Engineer: The target is a tetratricopeptide repeat protein from Bacteroidota: ANWGKRNIRNRDRHLRLYEALNSKCEGEFPAKLEYFENENHGSVPPIAFYNGISSIFKDYGISFRNVDTKMQLIEHFQSISQRLSWNFKPPELLVNRIGYRMLRSRNENDKSKALEFFILNTENFPNSFNAYDSLGGAYEVSGNKKKAIENYKKALGLNPKSEHARMKIENLNKSE

The starting design is a 63-residue minibinder: MYDDESDAEAIARLEAEILALAAEFSDMVNNDPDATEEEIKEVLKKMIVKFFVLQYAEEMSES

This is the structural model for those sequences.
Amino acid sequence: ANWGKRNIRNRDRHLRLYEALNSKCEGEFPAKLEYFENENHGSVPPIAFYNGISSIFKDYGISFRNVDTKMQLIEHFQSISQRLSWNFKPPELLVNRIGYRMLRSRNENDKSKALEFFILNTENFPNSFNAYDSLGGAYEVSGNKKKAIENYKKALGLNPKSEHARMKIENLNKSE
Amino acid sequence: MYDDESDAEAIARLEAEILALAAEFSDMVNNDPDATEEEIKEVLKKMIVKFFVLQYAEEMSES
Repeated sequence: ANWGKRNIRNRDRHLRLYEALNSKCEGEFPAKLEYFENENHGSVPPIAFYNGISSIFKDYGISFRNVDTKMQLIEHFQSISQRLSWNFKPPELLVNRIGYRMLRSRNENDKSKALEFFILNTENFPNSFNAYDSLGGAYEVSGNKKKAIENYKKALGLNPKSEHARMKIENLNKSE
Repeated sequence: MYDDESDAEAIARLEAEILALAAEFSDMVNNDPDATEEEIKEVLKKMIVKFFVLQYAEEMSES
């Protein structure tokens, strides 16, 4: 039967993944993944990967609730990238959520800092319509109508079906 | 774009998305002899990225 050949290829993939992570993440992840592999006879079920990754990365933490500047995120993900030898950028959705948290803050310093997070997303994800839509929203809240329209137009160009961006451009043009 | 999704809704969605990626990873490793190491690594990177977003959502849901 072909089971032996398939199982050998699956072990080789698991071994290469394990070696890559082991060489860059000394400590808990290699031991946790090896434990799940041994209990499942060389097959690692989806929940084992979920739990193993969750366990490892909760210990790498900075608290994202307390992130105040884009440089804190950049430095954190550079550190992760060096440890894993993988190229991690600050995740678009994480940066976007931090940006909106700061934009909604009663603290005016936080509102002005929100722009740097949304700008970071357009730099890291230049083809994401949502990055530009969110930056447009941040400029709108800041009272910079010209840059708001510019970014909403970029978002609309990347996603022509965006009713949100279209409506925002129309409304801002009317408010002259 | 502003997202009206609650922290609880975000947590549930992200957990489901991460589990779906974990299932994709497992399927590639177990059932796809043509899946490359790079393709498998990219799925794992997506999972790791979403775990960081999940961590944020969980932190914000705490009082």

How does it sit?

Analyst: These structures are modeled, so every binding effect is a prediction rather than a measurement. The binder's first helix lies against target Pro46, Phe49 and Tyr50. Its second runs along a hydrophobic surface including target Phe57, Phe64, Trp86 and Phe88, while its N-terminal loop reaches target Tyr100.

Engineer: Take binder edits Met1 to Phe, Glu5 to Lys, Ala35 to Met and Ile48 to Val. Glu5 pairs with target Arg97, and Ile48 contacts target Phe57, Trp86 and Phe88. Do we lose affinity?

Analyst: No, predicted affinity is kept, though the parent sequence stays unchanged. Lys5 loses the salt bridge and Val48 leaves target Trp86, but binder Asp4 picks up Arg97, perhaps compensating.

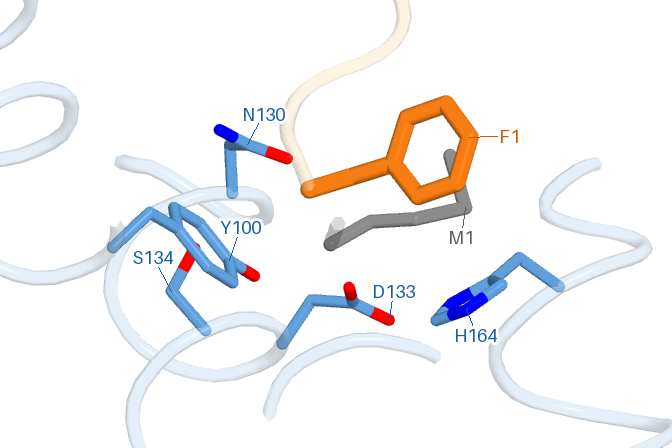
Met1 to Phe near target Tyr100 and His164, with the old side chain gray, the new orange and target residues blue. The close-ups each come from a single predicted structure, whose polar contacts are dashed; a bond that most other predictions lack is treated as absent in the text.

Engineer: With Tyr2 to Gln, Val29 to Gln, Lys45 to Trp and Met47 to Trp, does the binder hold on differently? Lys45 lies against target Trp86 and Phe88, Met47 against target Phe49 and Ile53.

Analyst: Yes, its predicted hold is much weaker, with no reliable placement. Two tryptophans may crowd the interface.

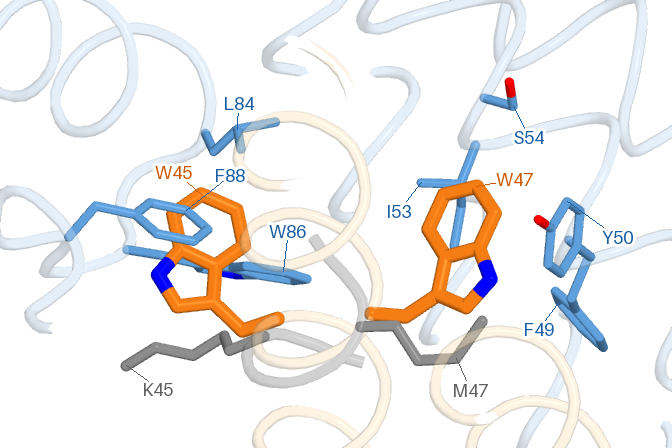
Lys45 to Trp and Met47 to Trp on the parent's pose, near target Phe49 and Trp86.

Engineer: Do Glu5 to Gln, Ile48 to Leu, Phe51 to Tyr and Glu59 to Ile improve binding? Phe51 touches target Tyr50 and Ile53, and Glu59 hydrogen-bonds to target Ser63 and nearby backbone.

Analyst: No, predicted binding is far worse, and the pose is uncertain. Isoleucine cannot make those side-chain hydrogen bonds, which may contribute.

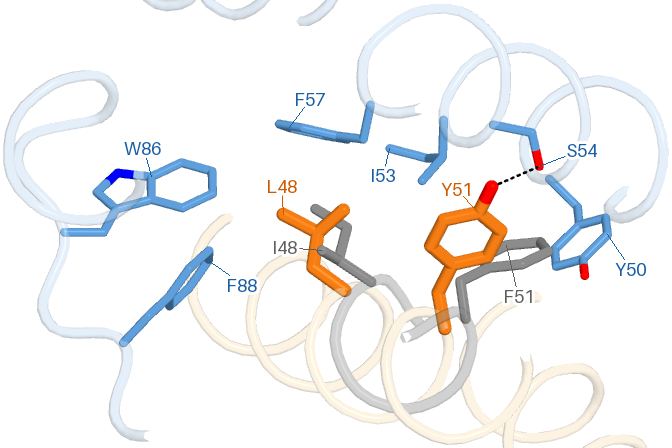
Ile48 to Leu and Phe51 to Tyr near target Ile53 and Phe57.

Engineer: Would Ala23 to Leu, Ala35 to Gln, Glu37 to Lys and Met60 to Tyr strengthen the grip? Ala23 meets target Pro46, and Met60 meets target Arg65 and Arg101.

Analyst: No, the modeled grip weakens sharply, without a dependable pose. Lys37 might be repelled by the target's arginines, but the cause is unresolved.

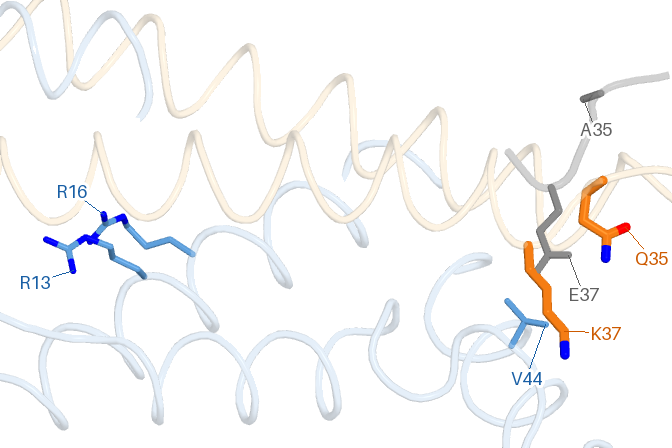
Glu37 to Lys and Ala35 to Gln near target Arg13 and Arg16.

Engineer: Are Glu5 to Ser, Phe51 to Leu, Tyr56 to Ile and Glu62 to Gln predicted to strengthen or weaken binding? Tyr56 rests on target Phe64, Leu94, Arg97 and Ile98.

Analyst: Predicted to weaken it, with no trustworthy placement. Two rings and two negative charges go together, so blame cannot be assigned.

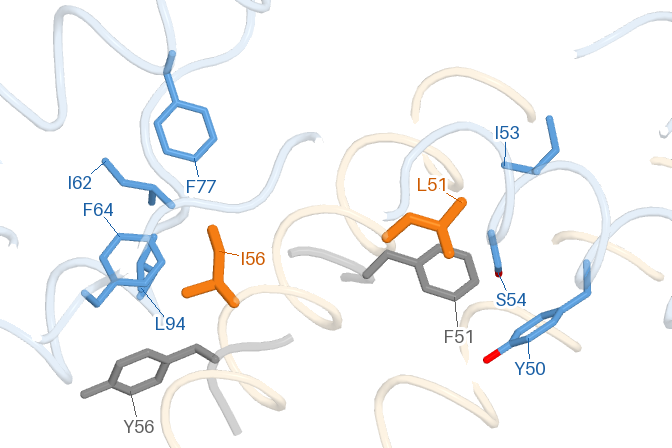
Tyr56 to Ile and Phe51 to Leu near target Tyr50 and Phe64.

Engineer: If we make Lys41 to Pro, Met47 to Pro, Phe51 to Met and Met60 to Ser, does affinity fall? Lys41 leans on target Trp86.

Analyst: Yes, predicted affinity falls steeply, and no pose is convincing. Proline lacks the backbone hydrogen a helix needs, so two probably disrupt the second helix.

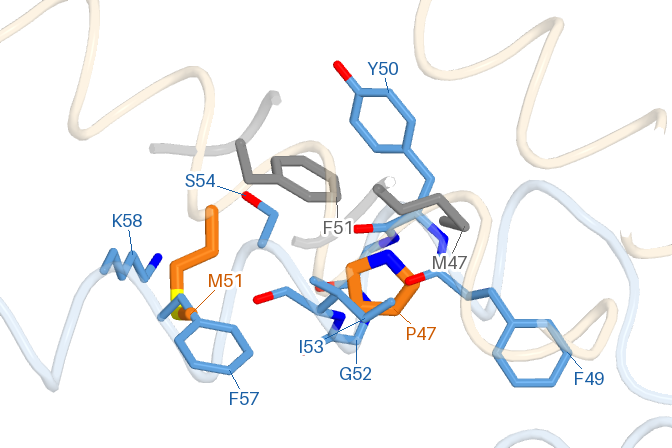
Phe51 to Met and Met47 to Pro on the parent's pose, near target Phe49 and Ile53.

Engineer: Does the hold change with Glu15 to Gln, Lys41 to Asp and Met47 to Ile? Glu15 only grazes target Tyr50.

Analyst: Yes, it is predicted to hold far better, and this becomes the parent sequence. Gln15 hydrogen-bonds to target Tyr50, and Ile47 keeps target Phe49. Asp41 retains target Trp86 while adding a salt bridge to Arg13 and a hydrogen bond to His14. An acid plausibly suits that basic patch, though the three edits share the credit.

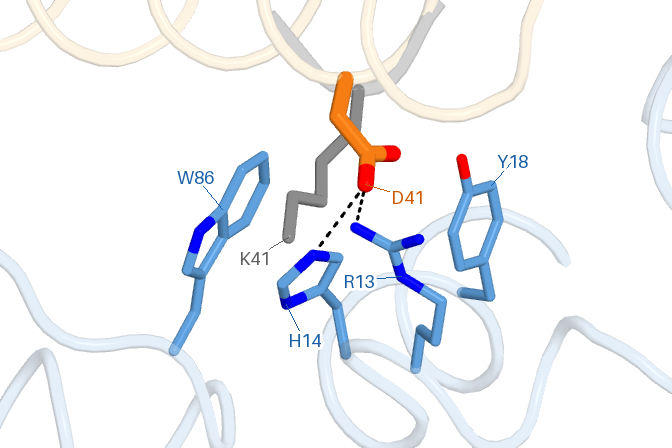
Lys41 to Asp near target Arg13, His14 and Trp86, with the old binder laid onto the new pose.

Engineer: Do Asp3 to Tyr, Ala22 to Ser and Asn30 to Gln help? Ala22 sits on target Pro46 and Phe49, while the others hardly reach the target.

Analyst: No, predicted binding is worse. Tyr3's backbone bonds to target Arg104, but Ser22 loses Pro46 and Gln30 finds no steady partner. A hydroxyl may fit that nonpolar spot less well.

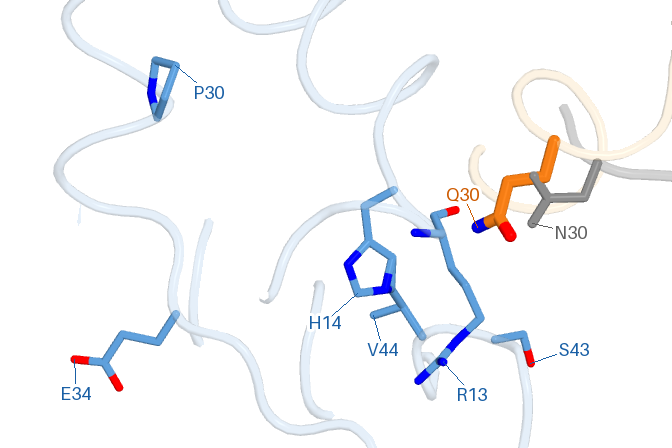
Asn30 to Gln near target Arg13 and Ser43.

Engineer: Would Ala22 to Ser and Asn30 to Gln tighten the grip alongside Ser26 to Ile? Ser26 just brushes target Ser43 and Val44.

Analyst: No, predicted binding stays roughly level, and the parent sequence stands. Ile26 contacts target Val44 and Phe49, Gln30 reaches target Arg13, and Ser22 keeps Pro46. The extra packing may offset Asp41 losing target Arg13, as may its new pairing with target Lys24.

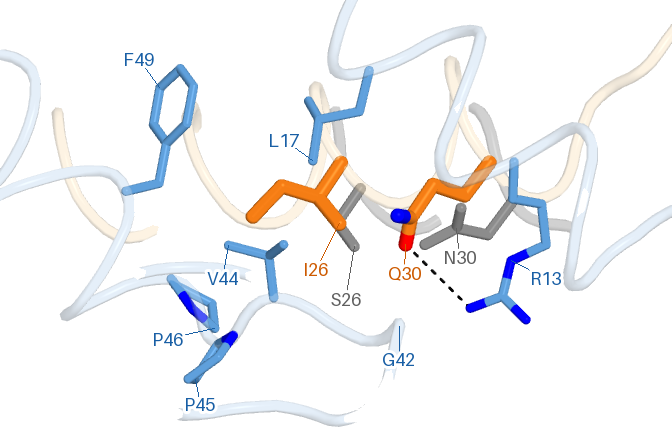
Asn30 to Gln and Ser26 to Ile near target Arg13, Val44 and Phe49.

Engineer: Which way do Ile11 to Val, Ala22 to Ser, Ile40 to Met and Gln55 to Glu move binding? Gln55 bonds to target Ile62's backbone and touches Phe64.

Analyst: They are predicted to weaken it greatly. The pose shifts and Glu55 loses both contacts, perhaps because glutamate cannot donate a hydrogen bond as glutamine does.

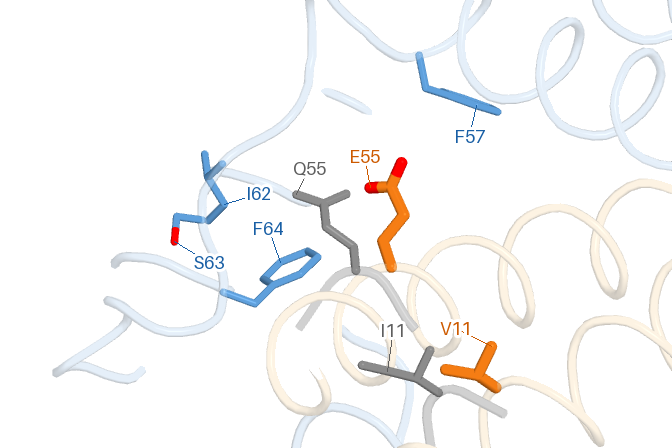
Gln55 to Glu and Ile11 to Val, with target Ile62 and Phe64.

Engineer: Do Tyr2 to Trp, Thr36 to Asp, Phe51 to His and Val53 to Tyr cost affinity? Phe51 spans target Tyr50, Ile53, Ser54 and Phe57, and Val53 meets target Leu93 and Leu94.

Analyst: Yes, predicted affinity drops heavily. Tyr53 adds target Pro91, but His51 loses Tyr50 and Ile53, and salt bridges to target Arg97 disappear. Histidine may be too small and polar here.

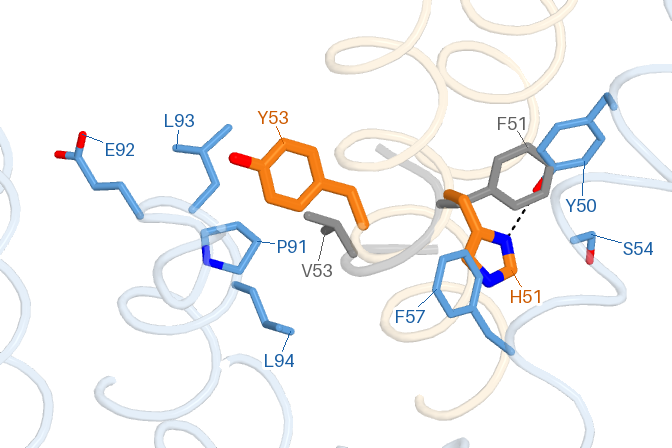
Phe51 to His and Val53 to Tyr near target Phe57 and Leu93.

Engineer: Is the hold different with Tyr2 to Met, Phe52 to His and Leu54 to Gln? Phe52 nestles among target Phe57, Phe64, Phe77, Ile80 and Phe88, and Leu54 touches target Tyr50.

Analyst: Yes, the modeled hold is far weaker, with no reliable pose. Burying a polar ring in that oily pocket is probably costly.

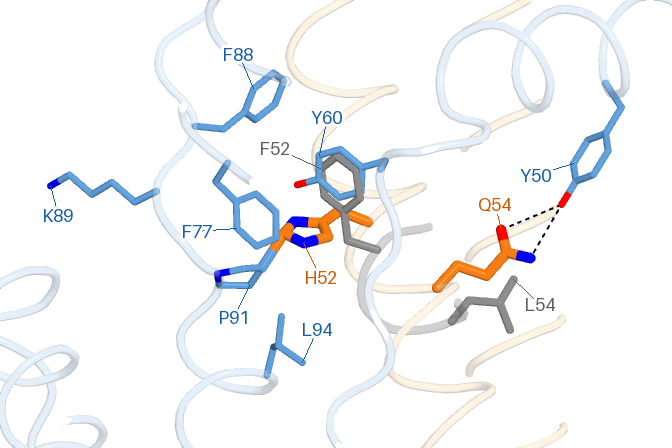
Phe52 to His and Leu54 to Gln near target Tyr50, Phe77 and Phe88.

Engineer: Does binding improve with Ala22 to Ser, Phe25 to Tyr and Gln55 to Lys? Phe25 rests on target Phe49.

Analyst: No, it is predicted to worsen. The binder shifts, Tyr25 moves to target Arg16 and Ala20, and Lys55 loses the backbone bond. Both departures may matter.

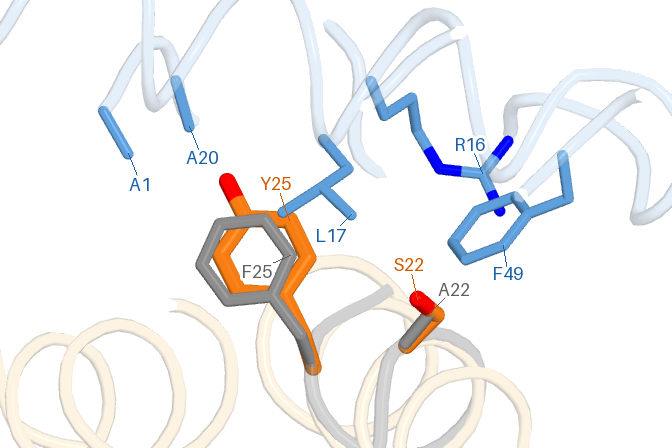
Phe25 to Tyr and Ala22 to Ser near target Arg16 and Phe49, with the old binder laid onto the new pose.

Engineer: Would Asp3 to Tyr, Ser6 to Thr, Asn30 to Gln and Tyr56 to Asn strengthen the grip? The first three make little contact, while Tyr56 packs broadly and bonds to target Arg101.

Analyst: Yes, predicted binding strengthens, making this the parent sequence. Asn56 keeps target Leu94 and hydrogen-bonds to Arg97, while the other three lack steady contacts. Elsewhere, Asp41 gains target Tyr18 and binder Leu44 gains target Leu21, but some salt bridges go. The contacts don't clearly explain the gain.

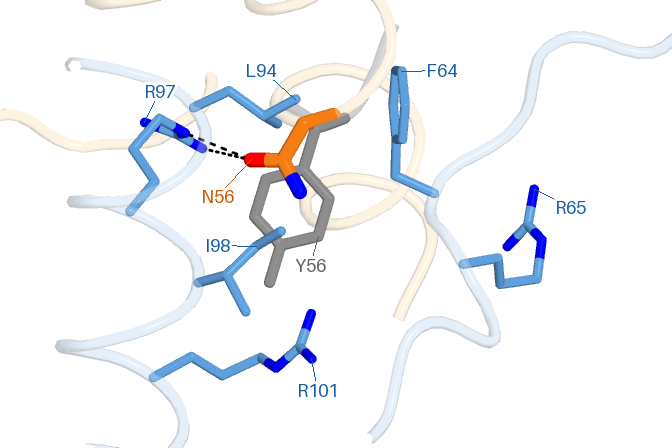
Tyr56 to Asn near target Leu94, Arg97 and Arg101.

Engineer: Should Met1 to Ser, Ala22 to Ser, Ile48 to Glu and Glu62 to Ala strengthen or weaken binding? Ile48 sits against target Ile53, Phe57 and Phe88, and Glu62 pairs with target Arg65.

Analyst: They are predicted to weaken it severely, leaving the pose unsettled. Burying a charge at position 48 is a likely culprit.

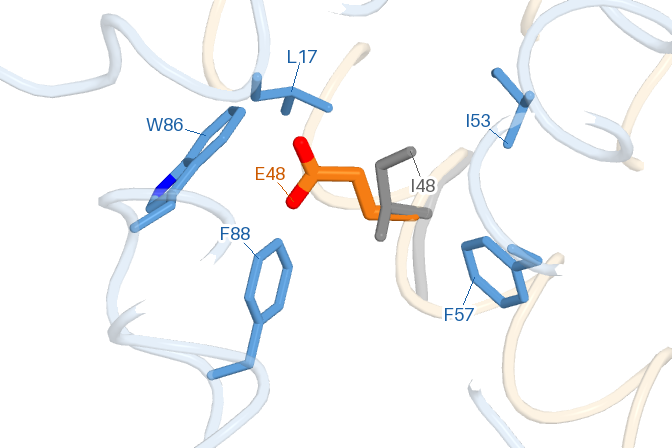
Ile48 to Glu on the parent's pose, near target Phe57 and Phe88.

Engineer: Do we lose affinity with Val29 to Tyr, Glu37 to Gln, Phe52 to Arg and Gln55 to Trp? Val29 touches target Pro30, Glu37 meets target Arg9 and Asn10, and Phe52 fills the aromatic pocket.

Analyst: Yes, predicted affinity plunges, with no credible placement. Arginine's charge probably cannot be accommodated in that pocket.

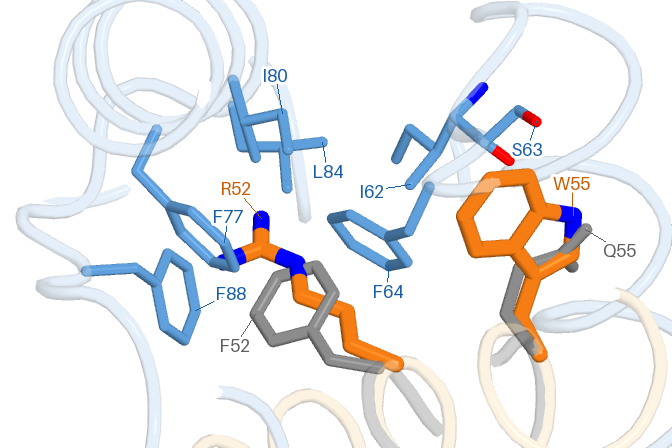
Phe52 to Arg and Gln55 to Trp on the parent's pose, near target Phe64 and Phe77.

Engineer: Do Val49 to Thr, Gln55 to Lys and Asn56 to Tyr alter the hold? Val49 contacts target Phe88 and Pro91.

Analyst: Yes, the predicted hold is much poorer. Tyr56 regains broad packing, but Thr49 loses target Phe88 and Lys55 loses the backbone bond. Earlier parents tolerated Tyr56, so those two losses seem likelier causes.

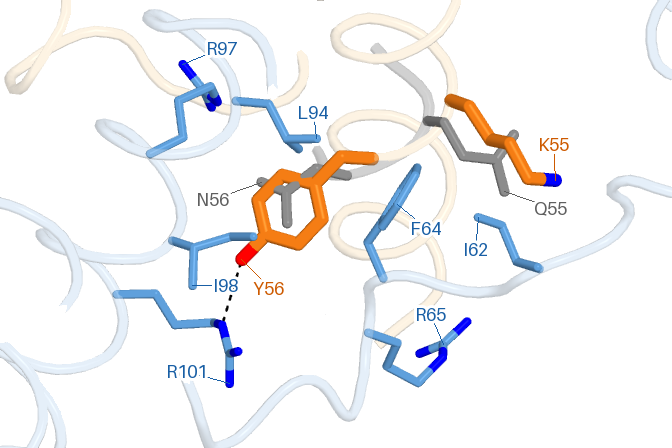
Asn56 to Tyr and Gln55 to Lys near target Ile62, Phe64 and Arg97.

Engineer: Which design is best overall?

Analyst: The one carrying Asp3 to Tyr, Ser6 to Thr, Glu15 to Gln, Asn30 to Gln, Lys41 to Asp, Met47 to Ile and Tyr56 to Asn. It has a confidently modeled interface and is predicted to bind far better than the start: MYYDETDAEAIARLQAEILALAAEFSDMVQNDPDATEEEIDEVLKKIIVKFFVLQNAEEMSES

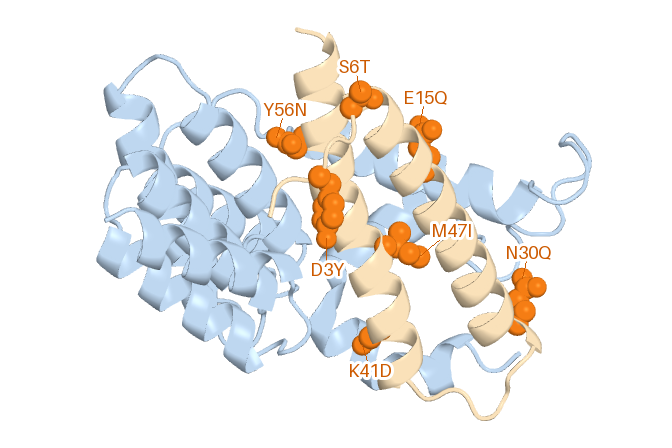
The final complex, target pale blue and binder pale orange, with changed side chains as orange spheres.

Engineer: So what does this target want?

Analyst: The predictions favor an intact second helix with a hydrophobic face: binder Phe52 in the aromatic pocket, Phe51 beside it, and aliphatic residues at 44, 47, 48, 49 and 53. On the first helix, they lean toward Ala22 and Phe25 against target Phe49.

Around that core, they favor matched polar groups: binder Gln15 at target Tyr50, Asp41 at target Arg13, Gln55 and Glu59 along the target's Ile62 to Arg65 loop, and Asn56 at target Arg97. They argue against helix prolines, polar or charged residues in the core, and replacing Gln55. Because edits always came in groups, each preference remains an inference.